A nanobody against Bacteroidia signal peptidase I

The starting design is a 125-residue nanobody that sits against a helix and neighbouring strands of signal peptidase I from Bacteroidia, the enzyme that removes signal peptides from exported proteins. None of these binders has been made or assayed, so every structure and binding effect is a prediction.

The target sequence, possibly a single domain: MSQLSPDNYRLILEELLLKKNPVKVSVRGMSMFPMLMKDDLVIVSPTNYQELKKGDIVVFEKNDTLVAHRLLDKQDGFLLTRGDGNRCADQALAYEKVKGKVSQVVKSRWKIAKYATRKPGRILAYTGTLTGPLFWASGIIAYKLVLLFRRLKTHNP

The starting nanobody: QVQLVESGGGLVQTGGSLRLSCAASGRTISTYNVGWFRQAPGKEREFVSSISRNGDYIFYANSVKGRFTISRDNAKNTVYLQMNSLKAEDTAVYYCAADRIFAYEPGDPELYDYWGQGTQVTVSS

Computed backbone of the complex, before any changes:
Amino acid sequence: MSQLSPDNYRLILEELLLKKNPVKVSVRGMSMFPMLMKDDLVIVSPTNYQELKKGDIVVFEKNDTLVAHRLLDKQDGFLLTRGDGNRCADQALAYEKVKGKVSQVVKSRWKIAKYATRKPGRILAYTGTLTGPLFWASGIIAYKLVLLFRRLKTHNP
Amino acid sequence: QVQLVESGGGLVQTGGSLRLSCAASGRTISTYNVGWFRQAPGKEREFVSSISRNGDYIFYANSVKGRFTISRDNAKNTVYLQMNSLKAEDTAVYYCAADRIFAYEPGDPELYDYWGQGTQVTVSS
Repeated sequence: MSQLSPDNYRLILEELLLKKNPVKVSVRGMSMFPMLMKDDLVIVSPTNYQELKKGDIVVFEKNDTLVAHRLLDKQDGFLLTRGDGNRCADQALAYEKVKGKVSQVVKSRWKIAKYATRKPGRILAYTGTLTGPLFWASGIIAYKLVLLFRRLKTHNP
Repeated sequence: QVQLVESGGGLVQTGGSLRLSCAASGRTISTYNVGWFRQAPGKEREFVSSISRNGDYIFYANSVKGRFTISRDNAKNTVYLQMNSLKAEDTAVYYCAADRIFAYEPGDPELYDYWGQGTQVTVSS
């Protein structure tokens, strides 16, 4: 643990995905609220530009960290992405920065997460201008309520 | 569905060596990535070492690097942890853990689905 830096993790992820091996990853942020939340466990799988489709959750490098955001569009080797819970789309992303895509949610405290890679979640690629600000605002409220009531200790699957 | 049983623990003097085994049953270990963790009384479980299912990626915690060696023998359906130059701080219950999918953070126990029951290692002066 103490000798594994974020840079080492990214290099290993890249190598495994280049060799067609999926990788299990813990979600860290709230940018994909409500579909993915902190501590959800996902599988990041190999992908290529041709296989990527609107609605996929792509994993890419930004500012020395890994980010998982919804694919909104692709053109000429560039991708437009947005976190489901973000107000705005990301800057255009060169495909070369993509490390893989989220293929499955394997563990979550929240049942909604199973739809993150399926049709209900994929619709957010089309509605993000409206749903992004709403999810951003509701995510802040949900986070505050969780802290207040401490009800996340138990959750039926 | 894989079941893991650790063995090879015991009492050893400082500077000594032990070889831990993680024997798998129910499934072949060759399709699993395997990690070793340890837990001293009153402390959180900590990462020791891991090996990918192909053997291509091996990791060690800094505290054991150069002293411990992880290996796998798929013909015996077993993963080993050779522990040399043992110190008092190596005293703990050692657990092996396995998962089919490589953990992005191999030291995160939440990323391993299958666990053994543990074997005690005690290092005395």

Residues are numbered sequentially along each chain, without an antibody numbering scheme. The binder's CDR3 loop supplies most of the interface. Its I101, F102 and Y104 cover a largely hydrophobic patch that includes target Y9, I12, L13, L16, V23 and V25, and the latter two binder residues form main-chain hydrogen bonds with target K24. Around this patch, binder D99 and D113 make salt bridges to target K24, E105 to target R28, and E110 to target K107. CDR2 adds contacts through R53, Y57 and F59.

Each step makes one or more replacements in the reference, the best design so far, and is compared with it.

Step 1. F102E+E105W+E110Y alters three CDR3 residues. F102 lies against target I12 and L16, E105 touches target Y9 and pairs with R28, and E110 pairs with target K107. Predicted affinity decreases sharply, and the starting design remains the reference. No reliable pose emerges. Placing a charge in the hydrophobic patch is a plausible cause, but its effect cannot be separated from the removal of two salt bridges.

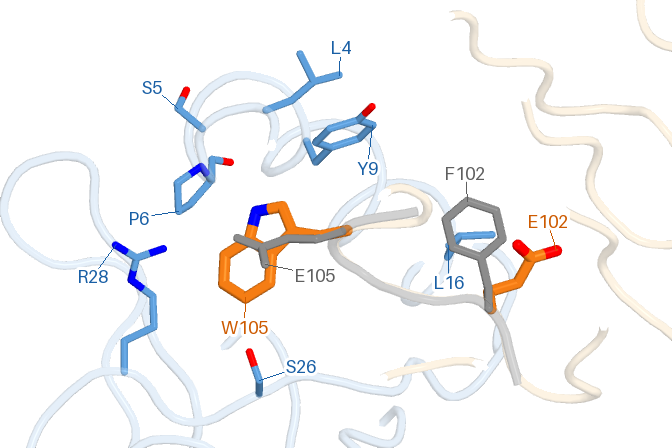
F102E and E105W near target Y9, L16 and R28, with old side chains in gray, new ones in orange and target residues in blue. The close-ups each come from a single predicted structure, whose polar contacts are dashed; the description keeps to bonds found in a majority of the models.

Step 2. E105P replaces only the glutamate that meets target Y9 and R28. Predicted affinity increases, and this design becomes the reference. Proline gives up the salt bridge but stays against target Y9, while binder L111 gains contact with target V25. Because its ring restricts the backbone, proline may hold the loop in a suitable shape, a benefit that could outweigh the lost charge pair.

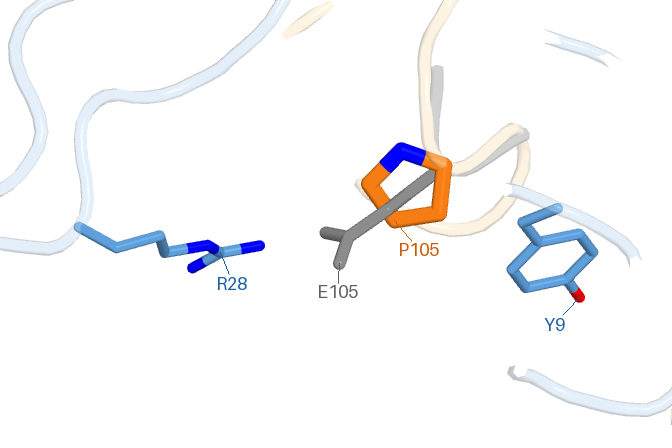
E105P beside target Y9 and R28.

Step 3. F59N+Y104E+D108F spans both contacting loops. F59 rests on target L4 and I12, Y104 covers target Y9, L13 and V25, and D108 grazes target S26. The variant is a far poorer predicted binder and is dropped. It cannot be placed on the target with confidence. Trading two aromatic rings for polar groups probably leaves hydrophobic surface poorly matched, although D108F could also contribute.

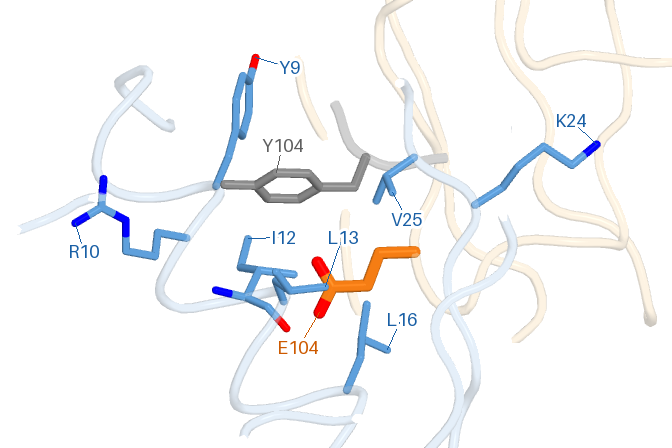
Y104E laid onto the reference pose, among target Y9, L13, K24 and V25.

Step 4. I58Y puts an aromatic ring at a CDR2 position where isoleucine has no lasting contact with the target. Predicted affinity is essentially unchanged, so the reference keeps I58. Tyrosine finds no steady partner either, which probably explains the indifference, even though both its neighbours in the chain touch the target.

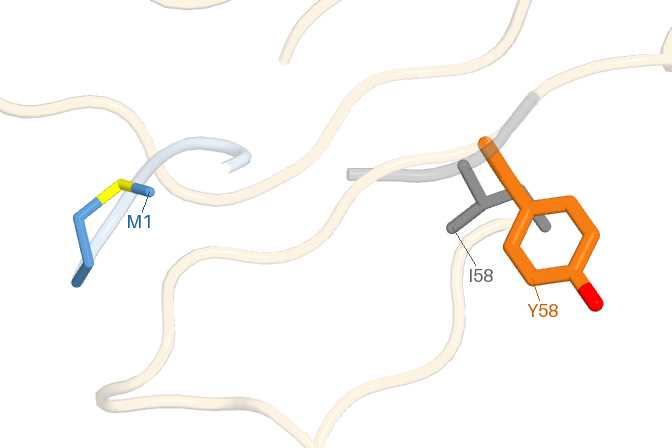
I58Y with target M1.

Step 5. A103P changes the residue between binder F102 and Y104, an alanine that only brushes target K24. The replacement is predicted to strengthen binding and is carried forward with E105P. Proline touches target K24 just as lightly, so contacts do not explain the gain. It may steady the stretch of backbone that hydrogen-bonds to the target strand.

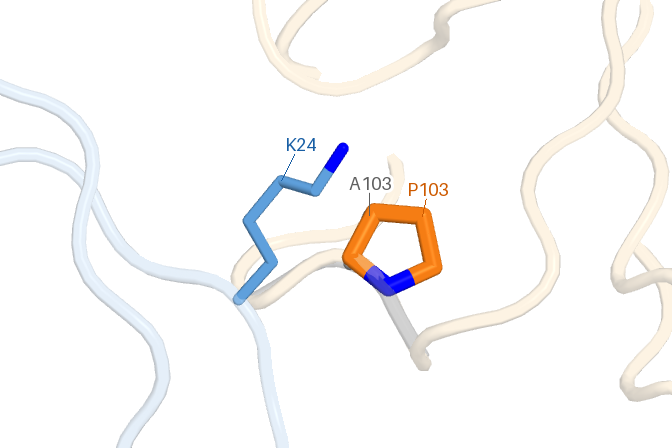
A103P next to target K24.

Step 6. P105L exchanges the proline resting on target Y9 for a larger, more flexible hydrophobic residue. Predicted affinity decreases, and proline stays. Leucine still meets target Y9, but contacts change elsewhere: binder F102 trades target V23 for I12, Y57 no longer packs against target E15, and L111 loses target V25. This suggests that proline's value lies in shaping the loop more than in covering the tyrosine.

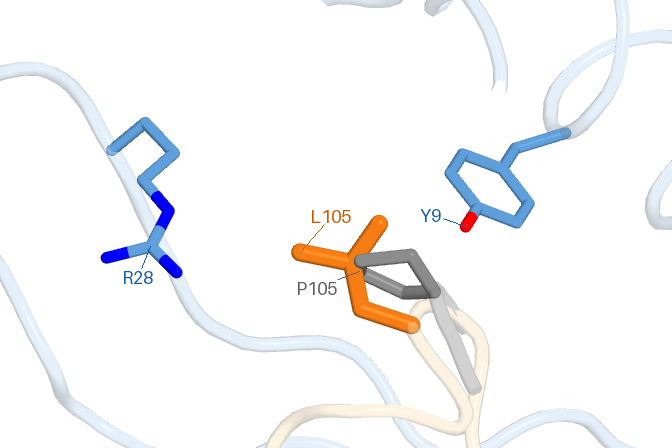
P105L beside target Y9 and R28.

Step 7. R53W+F102L+P105D replaces an arginine hydrogen-bonded to target N21, a phenylalanine now lying on target L16 and V23, and the proline against target Y9. The result is a poorer predicted binder, which is set aside. In a shifted pose, W53 only skims target N21, L102 keeps target V23 and its main-chain bond but loses L16, and D105 scarcely reaches target R10 and L13. Binder Y57 also leaves target E15, and Y104 stops packing against target Y9. These losses probably add up, and no single replacement can be blamed.

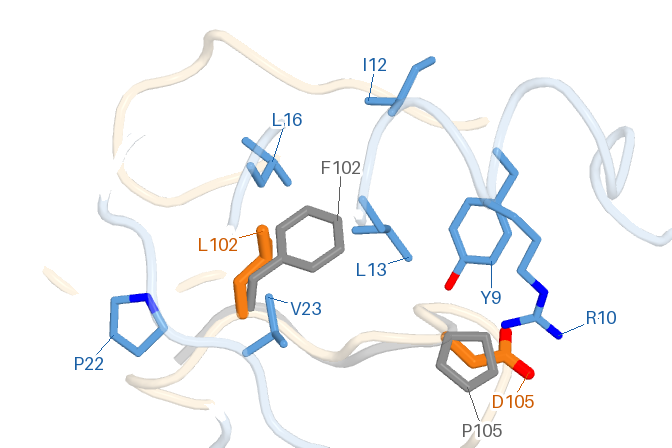
F102L and P105D with target Y9, R10, L13, L16 and V23.

Step 8. Y104F removes the hydroxyl from a tyrosine that covers target Y9, L13 and V25 and, in this reference, hydrogen-bonds to the backbone of target Y9 and R10. Predicted binding holds about level, and the reference stands. Phenylalanine preserves the packing and the main-chain bond to target K24. The lost bonds to the helix seem to bring little net benefit, perhaps because water can satisfy the same groups.

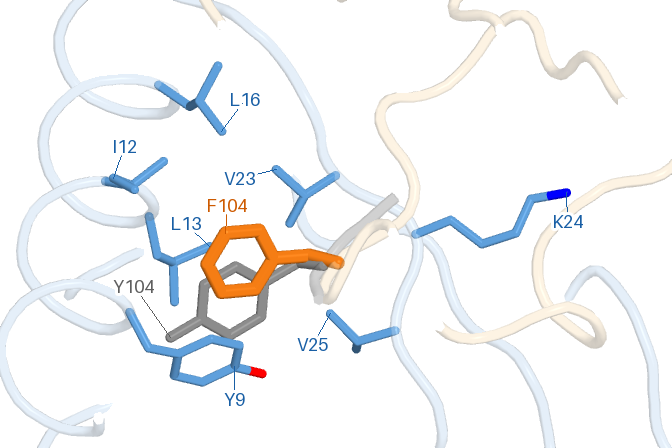
Y104F among target Y9, L13, K24 and V25.

Step 9. N54S shortens a polar CDR2 residue that makes no persistent target contact. There is no appreciable change in predicted affinity, and the replacement is not kept. Serine also stays clear of the target, so the position probably has little to offer either side chain.

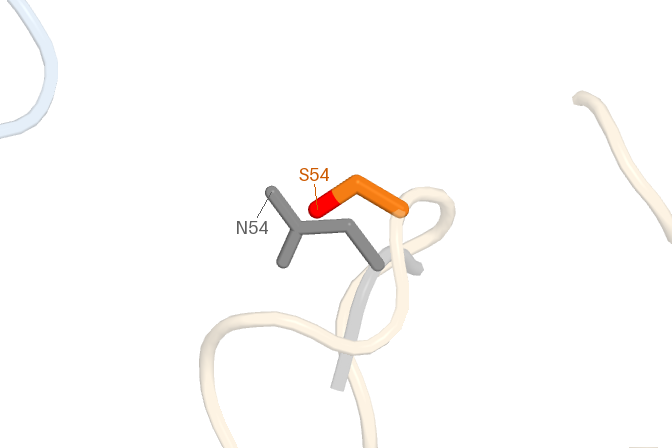
N54S, with no target residue near enough to draw.

Step 10. R53K+F102G+P105Q changes the residues that meet target N21, target L16 and V23, and target Y9, respectively. Together the replacements are predicted to weaken binding greatly, and none is retained. There is no dependable pose from which to read contacts. Glycine removes a hydrophobic side chain, and both it and the loss of proline should loosen the loop, a likely but unisolated cause.

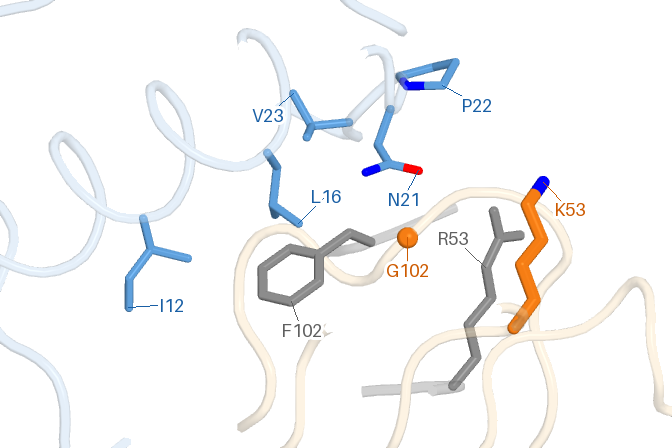
F102G and R53K near target I12, L16, N21 and V23.

Step 11. L111Y enlarges a leucine that nestles against target K24, V25 and L41 and hydrogen-bonds through its own backbone to K24. Predicted affinity decreases, so leucine remains. Tyrosine keeps these contacts and adds hydrogen bonds to target S26, while binder D99 and F102 gain packing against target K24 and I12, respectively. The contacts do not account for the decline. Extra bulk or the cost of stripping water from the hydroxyl might.

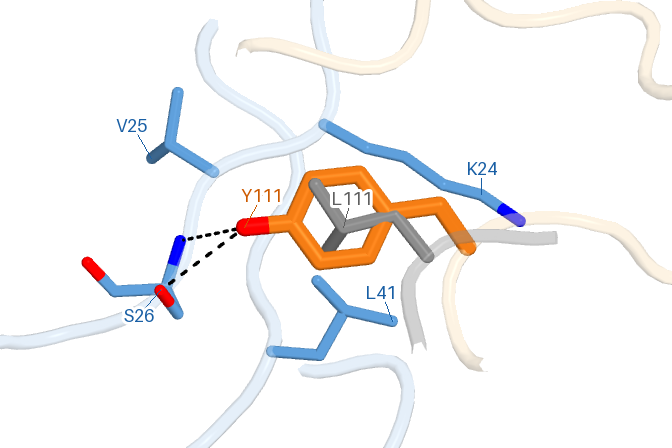
L111Y with target K24, V25, S26 and L41.

Step 12. Y104W substitutes a larger ring system for the tyrosine on target Y9, L13 and V25. The variant is a comparable predicted binder and is not adopted. Tryptophan additionally reaches target I12 and keeps the main-chain bond to K24, but the hydrogen bonds to the helix go, and binder P106 loses target Y9. The site appears to accommodate a bigger aromatic without rewarding it.

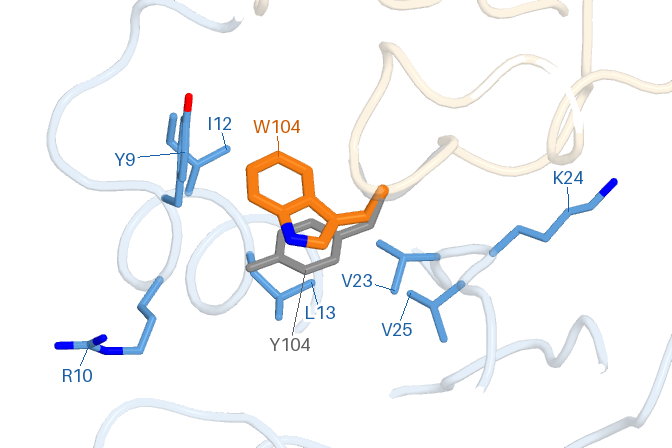
Y104W among target Y9, I12, L13 and V25.

Step 13. I101V+F102I+Y104N makes three central side chains smaller. I101 lies along target P22, V23 and K24, F102 on target L16 and V23, and Y104 on target Y9, L13 and V25. Predicted affinity increases, and all three replacements enter the reference. The pose shifts: V101 keeps its partners and adds target I43, I102 meets target L16 and N21, and N104 touches target V23 while hydrogen-bonding to the backbone of Y9. Both main-chain bonds to target K24 survive, and binder D99 now packs against that lysine, although binder Y57 loses target I12 and E15. Smaller side chains may let the loop settle better along the strand, but the gain belongs to the set.

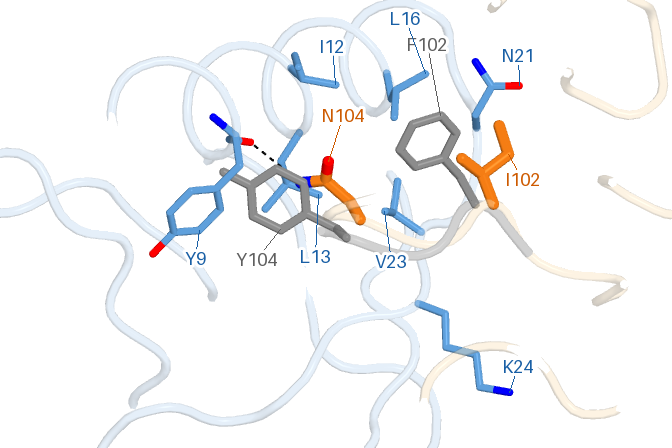
Y104N and F102I with target Y9, L16, N21, V23 and K24.

Step 14. N104F puts a ring in place of the asparagine that touches target V23 and bonds to the backbone of target Y9. Predicted affinity stays about the same, and the reference keeps asparagine. Phenylalanine spreads over target L4, Y9, I12, L13 and L16, the main-chain bond persists, and binder I102 gains target V23. Broad hydrophobic packing and a compact polar contact appear to be of similar value here.

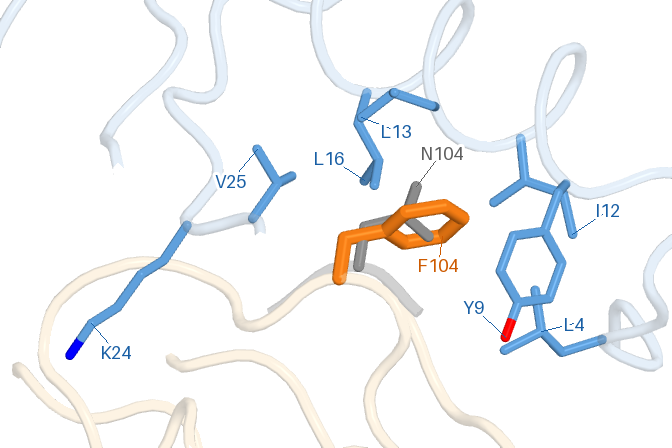
N104F among target L4, Y9, I12, L13 and L16.

Step 15. P106R introduces a positive charge at a CDR3 proline that, in this reference, has no consistent target contact. The replacement is predicted to weaken binding severely, and proline is retained. Arginine lies against target Y9 but comes close to the likewise positive target R28. Binder N104 loses its bond to target Y9 and L111 loses target L41, while binder I58 and P105 pick up target M1 and I12. Charge repulsion and a less constrained loop are both plausible causes.

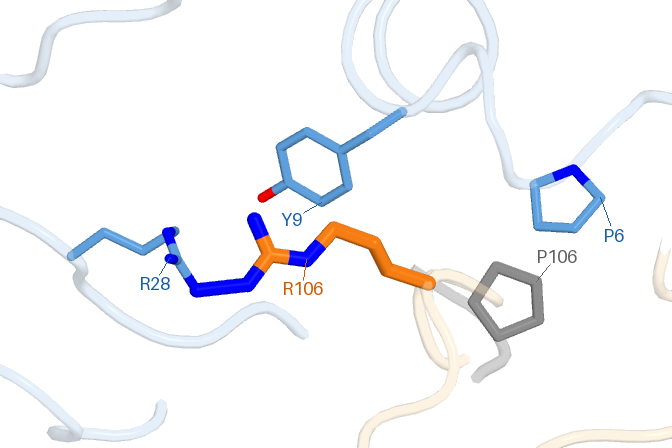
P106R near target P6, Y9 and R28, with the earlier binder laid onto the new pose.

The best design is that of step 13, which carries I101V+F102I+A103P+Y104N+E105P. It is a far better predicted binder than the start, although confidence in its modelled interface is only moderate.

Its sequence: QVQLVESGGGLVQTGGSLRLSCAASGRTISTYNVGWFRQAPGKEREFVSSISRNGDYIFYANSVKGRFTISRDNAKNTVYLQMNSLKAEDTAVYYCAADRVIPNPPGDPELYDYWGQGTQVTVSS

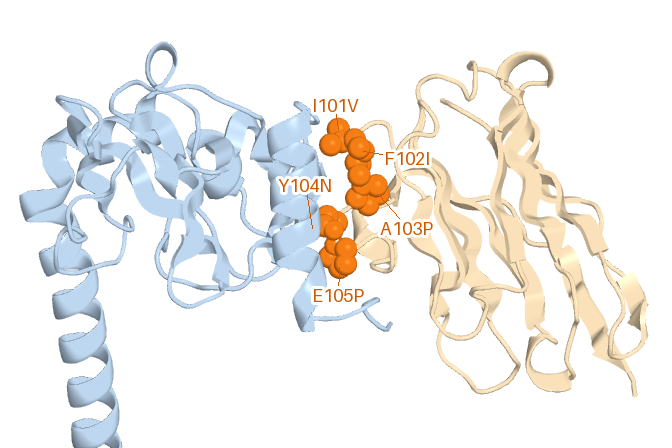
The whole final complex, with the target in pale blue, the binder in pale orange and the side chains that differ from the start as orange spheres.

Against this target, the predictions favor a CDR3 that pairs its backbone with target K24 through binder positions 102 and 104. Hydrophobic side chains suit binder positions 101 and 102, facing target L16, P22, V23 and I43, with valine and isoleucine doing well alongside N104. Position 104 is tolerant: phenylalanine and tryptophan match tyrosine in one background, and phenylalanine matches asparagine in another. Prolines are favored at 103, 105 and 106, probably for loop shape, and leucine is preferred to tyrosine at 111. The best design also retains binder D99 and D113 around target K24, E110 opposite target K107, and aromatic Y57 and F59 on target L16, L4 and I12, though none of these is varied alone.

The predictions argue against arginine at binder position 106, near target R28, and against giving up proline at 105. Glutamate at 102 or 104 and glycine at 102 also look risky, but that evidence comes only from combined replacements. Additional contacts alone are no assurance of higher predicted affinity.